User: The target is the putative plasmid stabilization protein ParE from Gammaproteobacteria.

Target sequence: MAAAKAKFTLSARADLAEIKCYSLEQWGPLQAKSYLHTIKQATELLAEQPRLGKARPDIKINAYSFPVKSHVIYYLAYPEYITVFAVLGESMLPKPHLETRLTN

Starting minibinder: MRIMSEKELLELLEKAEKKVKAGDPEGYDLFHELAVYLSQFFPPMTPETFRVVEEMLEKGKAGDERAKKYVLFHFRNAVESHLIARRRAQ

A model of the two together, with the target as the first chain:
Amino acid sequence: MAAAKAKFTLSARADLAEIKCYSLEQWGPLQAKSYLHTIKQATELLAEQPRLGKARPDIKINAYSFPVKSHVIYYLAYPEYITVFAVLGESMLPKPHLETRLTN
Amino acid sequence: MRIMSEKELLELLEKAEKKVKAGDPEGYDLFHELAVYLSQFFPPMTPETFRVVEEMLEKGKAGDERAKKYVLFHFRNAVESHLIARRRAQ
Repeated sequence: MAAAKAKFTLSARADLAEIKCYSLEQWGPLQAKSYLHTIKQATELLAEQPRLGKARPDIKINAYSFPVKSHVIYYLAYPEYITVFAVLGESMLPKPHLETRLTN
Repeated sequence: MRIMSEKELLELLEKAEKKVKAGDPEGYDLFHELAVYLSQFFPPMTPETFRVVEEMLEKGKAGDERAKKYVLFHFRNAVESHLIARRRAQ
């Protein structure tokens, strides 16, 4: 049985770098590392069980969202992998911004 | 159904985690109890999502090590997310 994979868009990797910088500033390196590890564990779970997230057909037919701590992971589900396209704070995010990421 | 206090919810979570980590399959029954509770409160879980959770529990109870890892992560995250949402609704 092949292991499921989580892929990350350039925008999603930029989101994670931004989270790392903010977390380092607010909590220091140990807690920042733990927080990023938690997000990574969530992406691994979602790659195995993509339907665990909330369906977001308002964004795209195969899009889902999943909360982790103070952030929400946004991803596209495919048969054998997921593509994470955003990791954003729980504050509201306008739909057009997320759609722009999917068209690029 | 009675709303569990934060202390009661965390105690159930910790009890389930301890049993699963010790190899006691009854820990998965406690996680199922948590799943039923959480499915009703924030936001109500779709039947499809609930089946995914039950499948993970079944696999973990049957000895699947990846399922065990995912169960431990999932429920810790789900309880923490639930409590965050509860505090924000107050």

All structures and binding outcomes here are computed predictions, not measurements.

Tell me plainly whether E48K with T49A helps or harms the binder.

Model: It harms predicted binding badly. In the starting design, binder Glu48 forms a salt bridge with target Arg51, while binder Thr49 hydrogen-bonds to that arginine's backbone and rests against target Leu52. Lysine reverses the charge and alanine removes the hydroxyl, so either could be responsible. The variant has no reliable placement on the target, and the starting design remains our template.

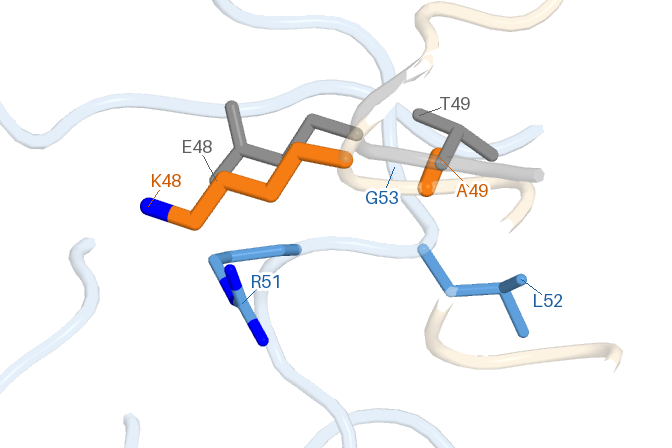
E48K and T49A overlaid on the earlier pose near target Arg51 and Leu52, with old side chains gray, new ones orange and target residues blue. Each close-up shows one of several predicted models, with close polar atoms joined by dashes; some don't hold up in repeat predictions, and the text doesn't count them.

User: If we swap in Y70F, does the binder hold on any differently?

Model: Yes, its predicted hold weakens. Binder Tyr70 lies against target Leu45 and Glu48, but with phenylalanine the binding position becomes uncertain. Only a hydroxyl is removed, which suggests that a polar group suits this spot beside the target's glutamate.

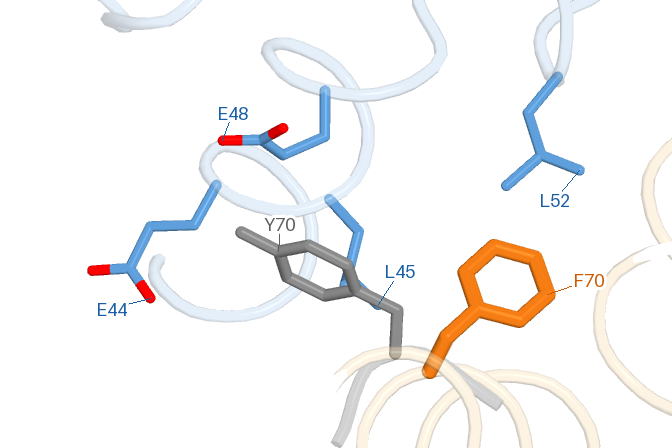
Y70F beside target Glu44, Leu45, Glu48 and Leu52.

User: Say we build in F73Y. Gain, loss, or no real change?

Model: A large predicted loss. Binder Phe73 nestles among Thr38, Gln41, Ala42 and Leu45 on a target helix. The tyrosine variant finds no convincing fit, perhaps because its hydroxyl is awkward to accommodate in that snug space.

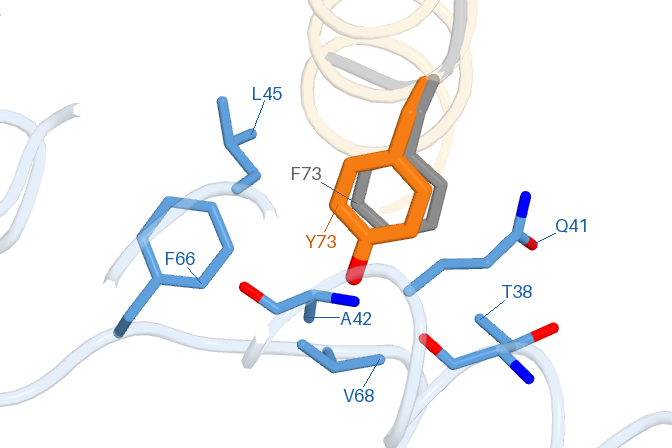
F73Y overlaid on the earlier pose, among target Thr38, Gln41, Ala42 and Leu45.

User: Does F73W help or hurt?

Model: It hurts severely in the prediction. Phenylalanine's fit against the target helix gives way to an uncertain arrangement of the two chains. Tryptophan is also aromatic, so its extra bulk and different shape are the likely trouble.

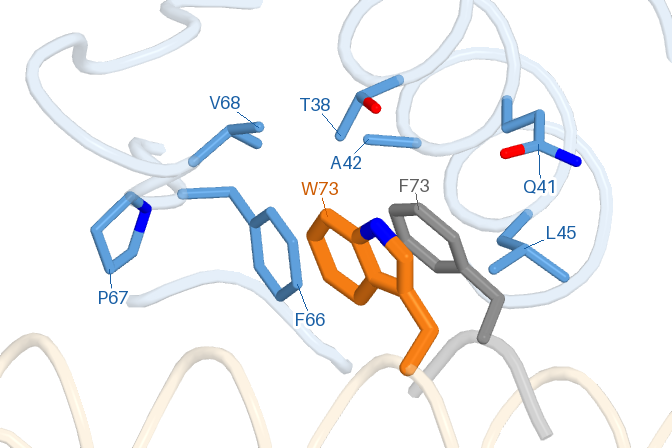
F73W with target Thr38, Gln41, Ala42, Leu45 and Phe66.

User: Could E48T boost affinity for the target?

Model: No, it is expected to reduce binding sharply. Threonine is short and neutral, so it cannot reproduce binder Glu48's salt bridge to target Arg51, and no dependable complex emerges. This single replacement suggests that the present template leans heavily on that charge pair.

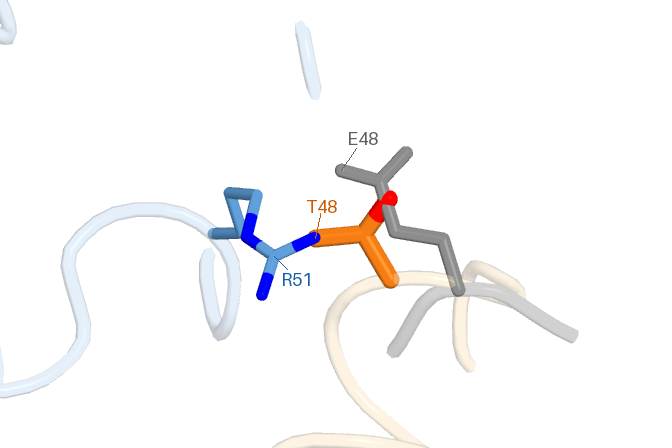
E48T overlaid on the earlier pose beside target Arg51.

User: Put plainly, does H74L help or harm binding?

Model: It helps, by the prediction. Binder His74 only grazes target Leu45 and Leu52, whereas leucine settles against Leu45. A nonpolar side chain probably matches this hydrophobic patch better than histidine's polar ring. H74L joins the template.

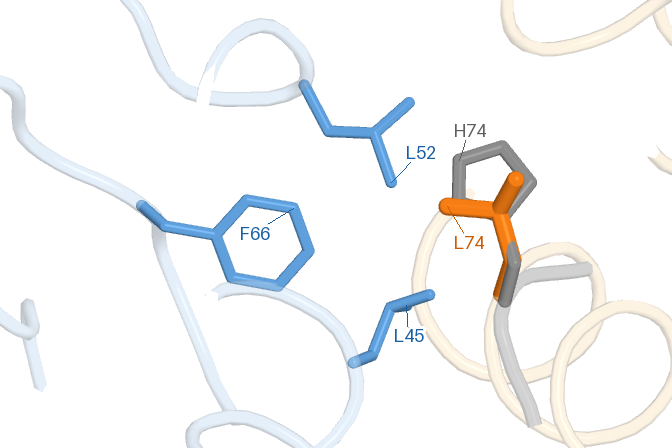
H74L near target Leu45, Leu52 and Phe66.

User: With R66Y swapped in, does the binder's grip change?

Model: Yes, the modelled grip loosens. Binder Arg66 makes a salt bridge with target Glu48, while tyrosine finds no lasting partner. Losing the charge attraction is the likely cost, and the template keeps arginine.

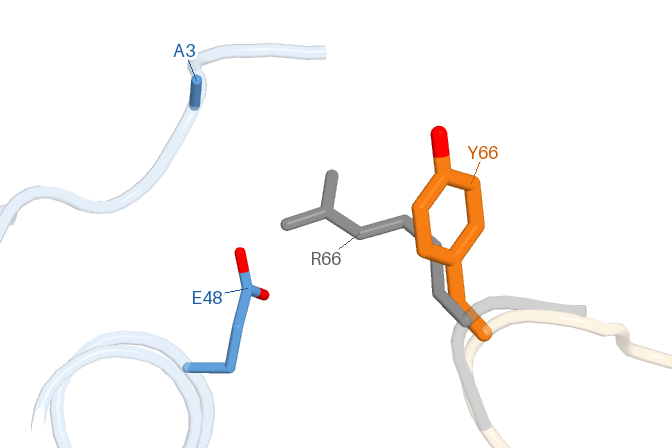
R66Y with target Ala3 and Glu48.

User: Suppose we introduce E80L. Is that a gain, a loss, or no real change?

Model: A steep loss in computed binding. Binder Glu80 pairs with the positive charge of target Lys69, and leucine makes no consistent contact in its place. This site appears to need an acidic side chain.

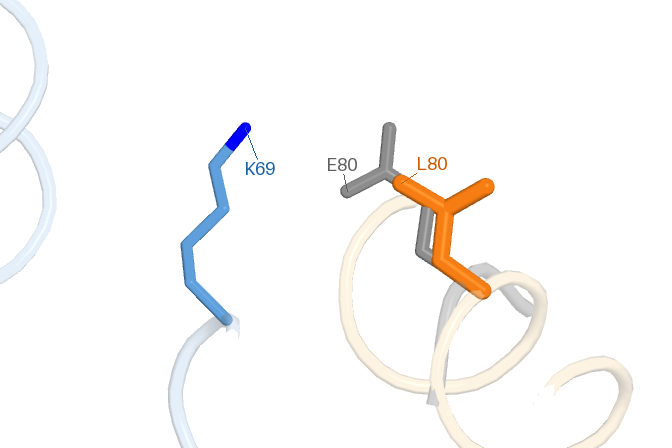
E80L beside target Lys69.

User: Do V52A and E80R together help or hurt?

Model: They hurt predicted binding. Binder Val52 touches target Gln49 and Leu52, while the smaller alanine meets target Arg51 instead. Binder Arg80 puts a positive charge near target Lys69, where a salt bridge used to be. Elsewhere, binder Glu55 takes over from binder Glu48 in pairing with Arg51, and binder Met56 picks up target Gln49. Repulsion is a plausible cause, but this round cannot separate the replacements.

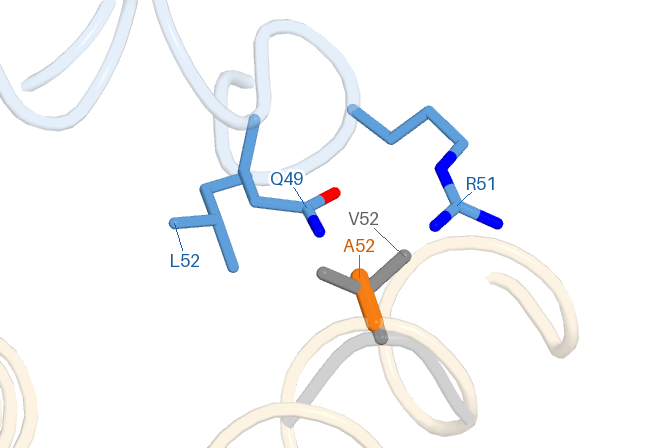
V52A near target Gln49, Arg51 and Leu52.

User: Could E80D strengthen binding?

Model: No, binding is expected to stay level. Aspartate is shorter than glutamate but still forms the salt bridge with target Lys69. Taken with the leucine and arginine variants, this suggests that charge matters more than reach here. The template retains Glu80.

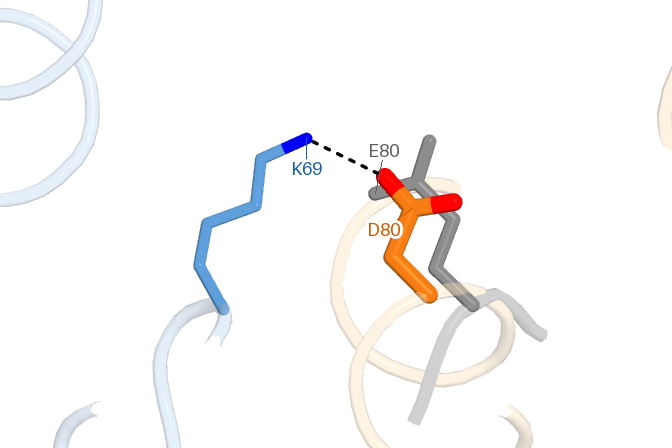
E80D beside target Lys69.

User: Tell me whether E48D combined with F73Y helps or harms.

Model: It harms modelled binding. Binder Asp48 loses the salt bridge and only skims target Arg51. Binder Tyr73 keeps phenylalanine's neighbours and adds a hydrogen bond to the backbone of target Thr38, yet the pair still falls short. The contacts don't explain why the setback is milder than with F73Y alone, though the template now includes Leu74.

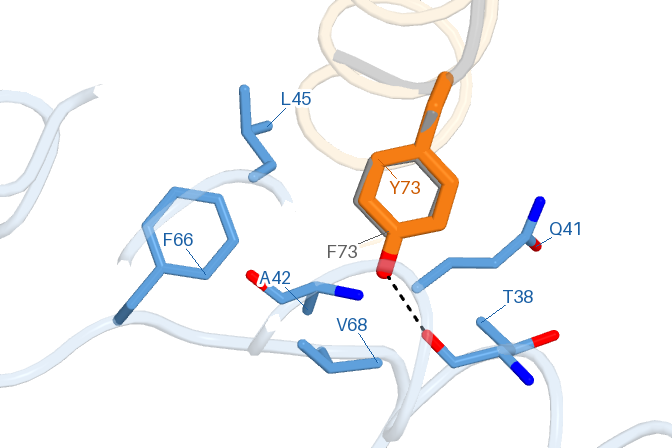
F73Y among target Thr38, Gln41, Ala42 and Leu45.

User: If we swap in Y70S and A85R, does the binder hold on differently?

Model: Yes, it is predicted to hold on better. Binder Ser70 gives up tyrosine's packing against target Leu45 and Glu48, merely brushing the leucine. Meanwhile, binder position 85 goes from having no regular partner to lying against target Pro67 and forming a salt bridge with target Glu90. That added reach could explain the gain, but neither replacement is tested alone. Both enter the template.

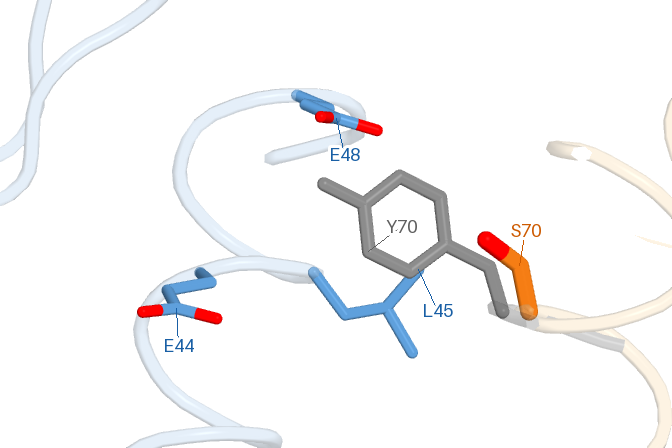
Y70S beside target Glu44, Leu45 and Glu48.

User: Say we make R88L. Gain, loss, or much the same?

Model: No real change is predicted. Binder Arg88 has a salt bridge with target Glu90, and leucine stays in contact without the charge. Binder Arg85 already pairs with that glutamate, which may make the bridge from position 88 dispensable. Arg88 stays.

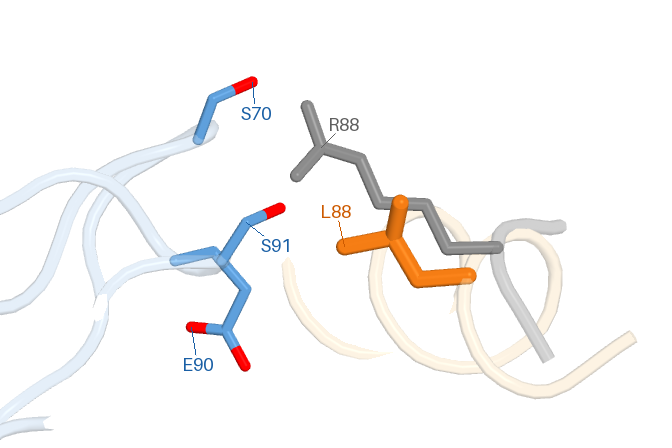
R88L near target Ser70, Glu90 and Ser91.

User: Does R66K with S81T help or hurt?

Model: Neither, as modelled. Binder Lys66 preserves the salt bridge to target Glu48. Binder Thr81, like serine, touches target Pro67 and hydrogen-bonds to the backbone of target Lys69, and it also leans on that lysine. Both replacements conserve the existing chemistry, which probably explains the tie, and neither is carried forward.

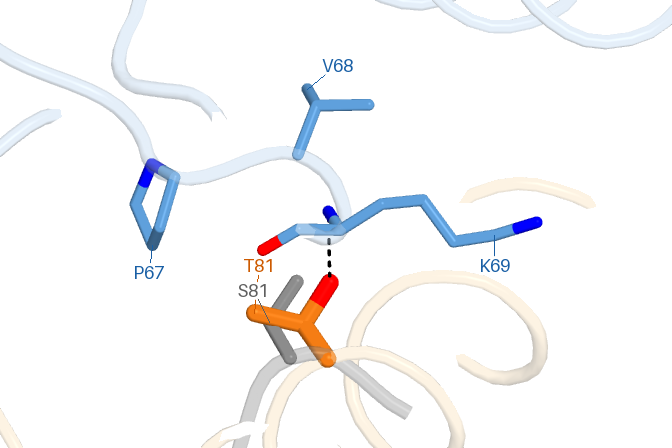
S81T alongside target Pro67, Val68 and Lys69.

User: Could E48K on its own boost affinity?

Model: No, predicted affinity stays about level. In this template, binder Glu48 touches target Arg51 without a salt bridge, and lysine makes only a glancing contact. Replacing this glutamate is very costly in the starting design, so the replacements adopted since may have made the interface less dependent on it. The template is unchanged.

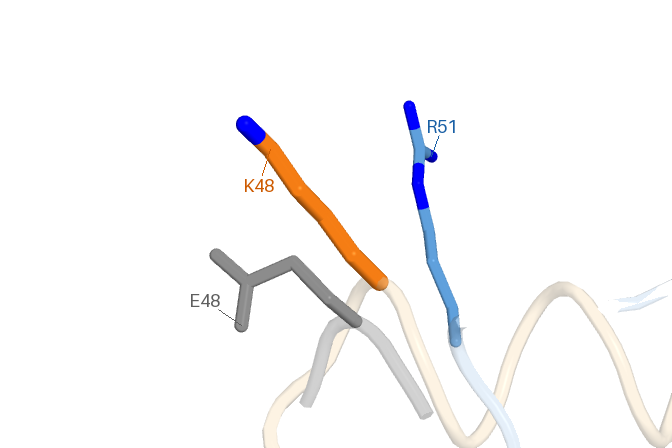
E48K beside target Arg51.

User: Plainly, does S70N with R85A help or harm?

Model: Neither, really, in the prediction. Returning binder position 85 to alanine removes its contacts with target Pro67 and Glu90, salt bridge included. Binder Asn70, however, sits more fully against target Leu45 than serine does and hydrogen-bonds to target Glu48. A gain at one site may offset a loss at the other. The template keeps Ser70 and Arg85.

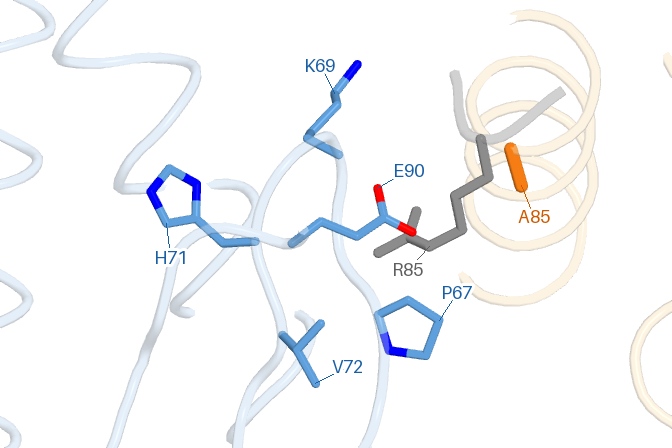
R85A with target Pro67, Lys69, His71 and Glu90.

User: If E48D and F73Q go in together, is the hold any different?

Model: Yes, the computed hold is far weaker. Binder Asp48 scarcely reaches target Arg51. Binder Gln73 still meets target Gln41 and Leu45 and hydrogen-bonds to the Gln41 backbone, but loses the ring's contacts with target Thr38 and Ala42. Since this template tolerates lysine at 48, losing phenylalanine is the likelier cause, though the round doesn't isolate it.

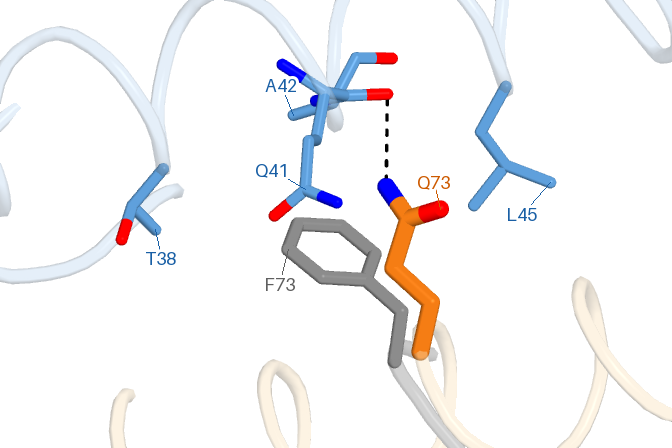
F73Q among target Thr38, Gln41, Ala42 and Leu45.

User: Say we engineer in H82Y. Gain, loss, or no real change?

Model: A predicted gain. Neither histidine nor tyrosine at binder position 82 keeps in touch with the target, so the effect seems indirect. In a binder loop, Phe42 and Pro44 now meet target Pro67, and Thr46 replaces Pro43 against target Lys54. Binder Thr49 loses its hydrogen bond to the backbone of target Arg51, and binder Val52 leaves target Gln49. Tyrosine may reposition the loop, though the contacts don't show how. H82Y joins the template.

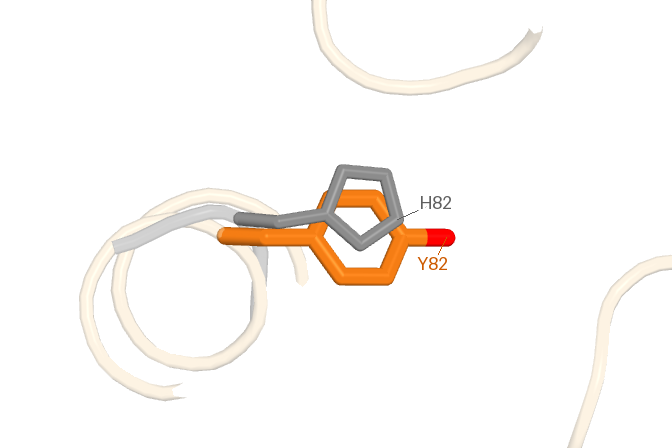
H82Y, with no target residue near enough to be drawn.

User: Which design comes out best overall?

Model: The one carrying Y70S, H74L, H82Y and A85R, which is predicted to bind far better than the start and has a confidently modelled interface.

Final sequence: MRIMSEKELLELLEKAEKKVKAGDPEGYDLFHELAVYLSQFFPPMTPETFRVVEEMLEKGKAGDERAKKSVLFLFRNAVESYLIRRRRAQ

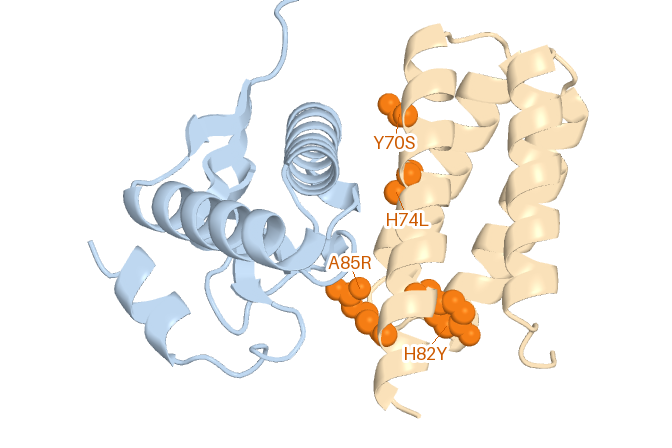
The whole final complex, with the target pale blue, the binder pale orange and side chains that differ from the start as orange spheres.

User: What does this target want from a binder?

Model: The predictions favor a well-fitted hydrophobic centre. Binder Phe73 sits against target Thr38, Gln41, Ala42 and Leu45, with binder Leu74 alongside, meeting target Leu45 and Phe66. From the neighbouring helix, binder Thr49, Val52 and Met56 cover target Leu52.

Beside that centre, they favor polar partners for the target's exposed backbone and charges. Binder position 80 does best with glutamate or aspartate facing target Lys69. Binder Asn77, Ser81 and Arg85 hydrogen-bond to the target backbone between Pro67 and His71, although Asn77 is never varied. A positive side chain at binder position 66 suits target Glu48 in earlier templates, even though that bridge is not among the final contacts.

The edges allow more choice. On the binder, Ser70 with Arg85 fares about as well as Asn70 with Ala85, position 88 accepts arginine or leucine against target Glu90, and position 48 tolerates lysine in a later template. Binder Tyr82 is favored despite lying outside the interface.

The predictions argue against a larger or more polar residue at binder position 73, a nonpolar or positive one at 80, tyrosine at 66 and phenylalanine at 70. They also discourage removing binder Glu48 while it still forms a salt bridge with target Arg51.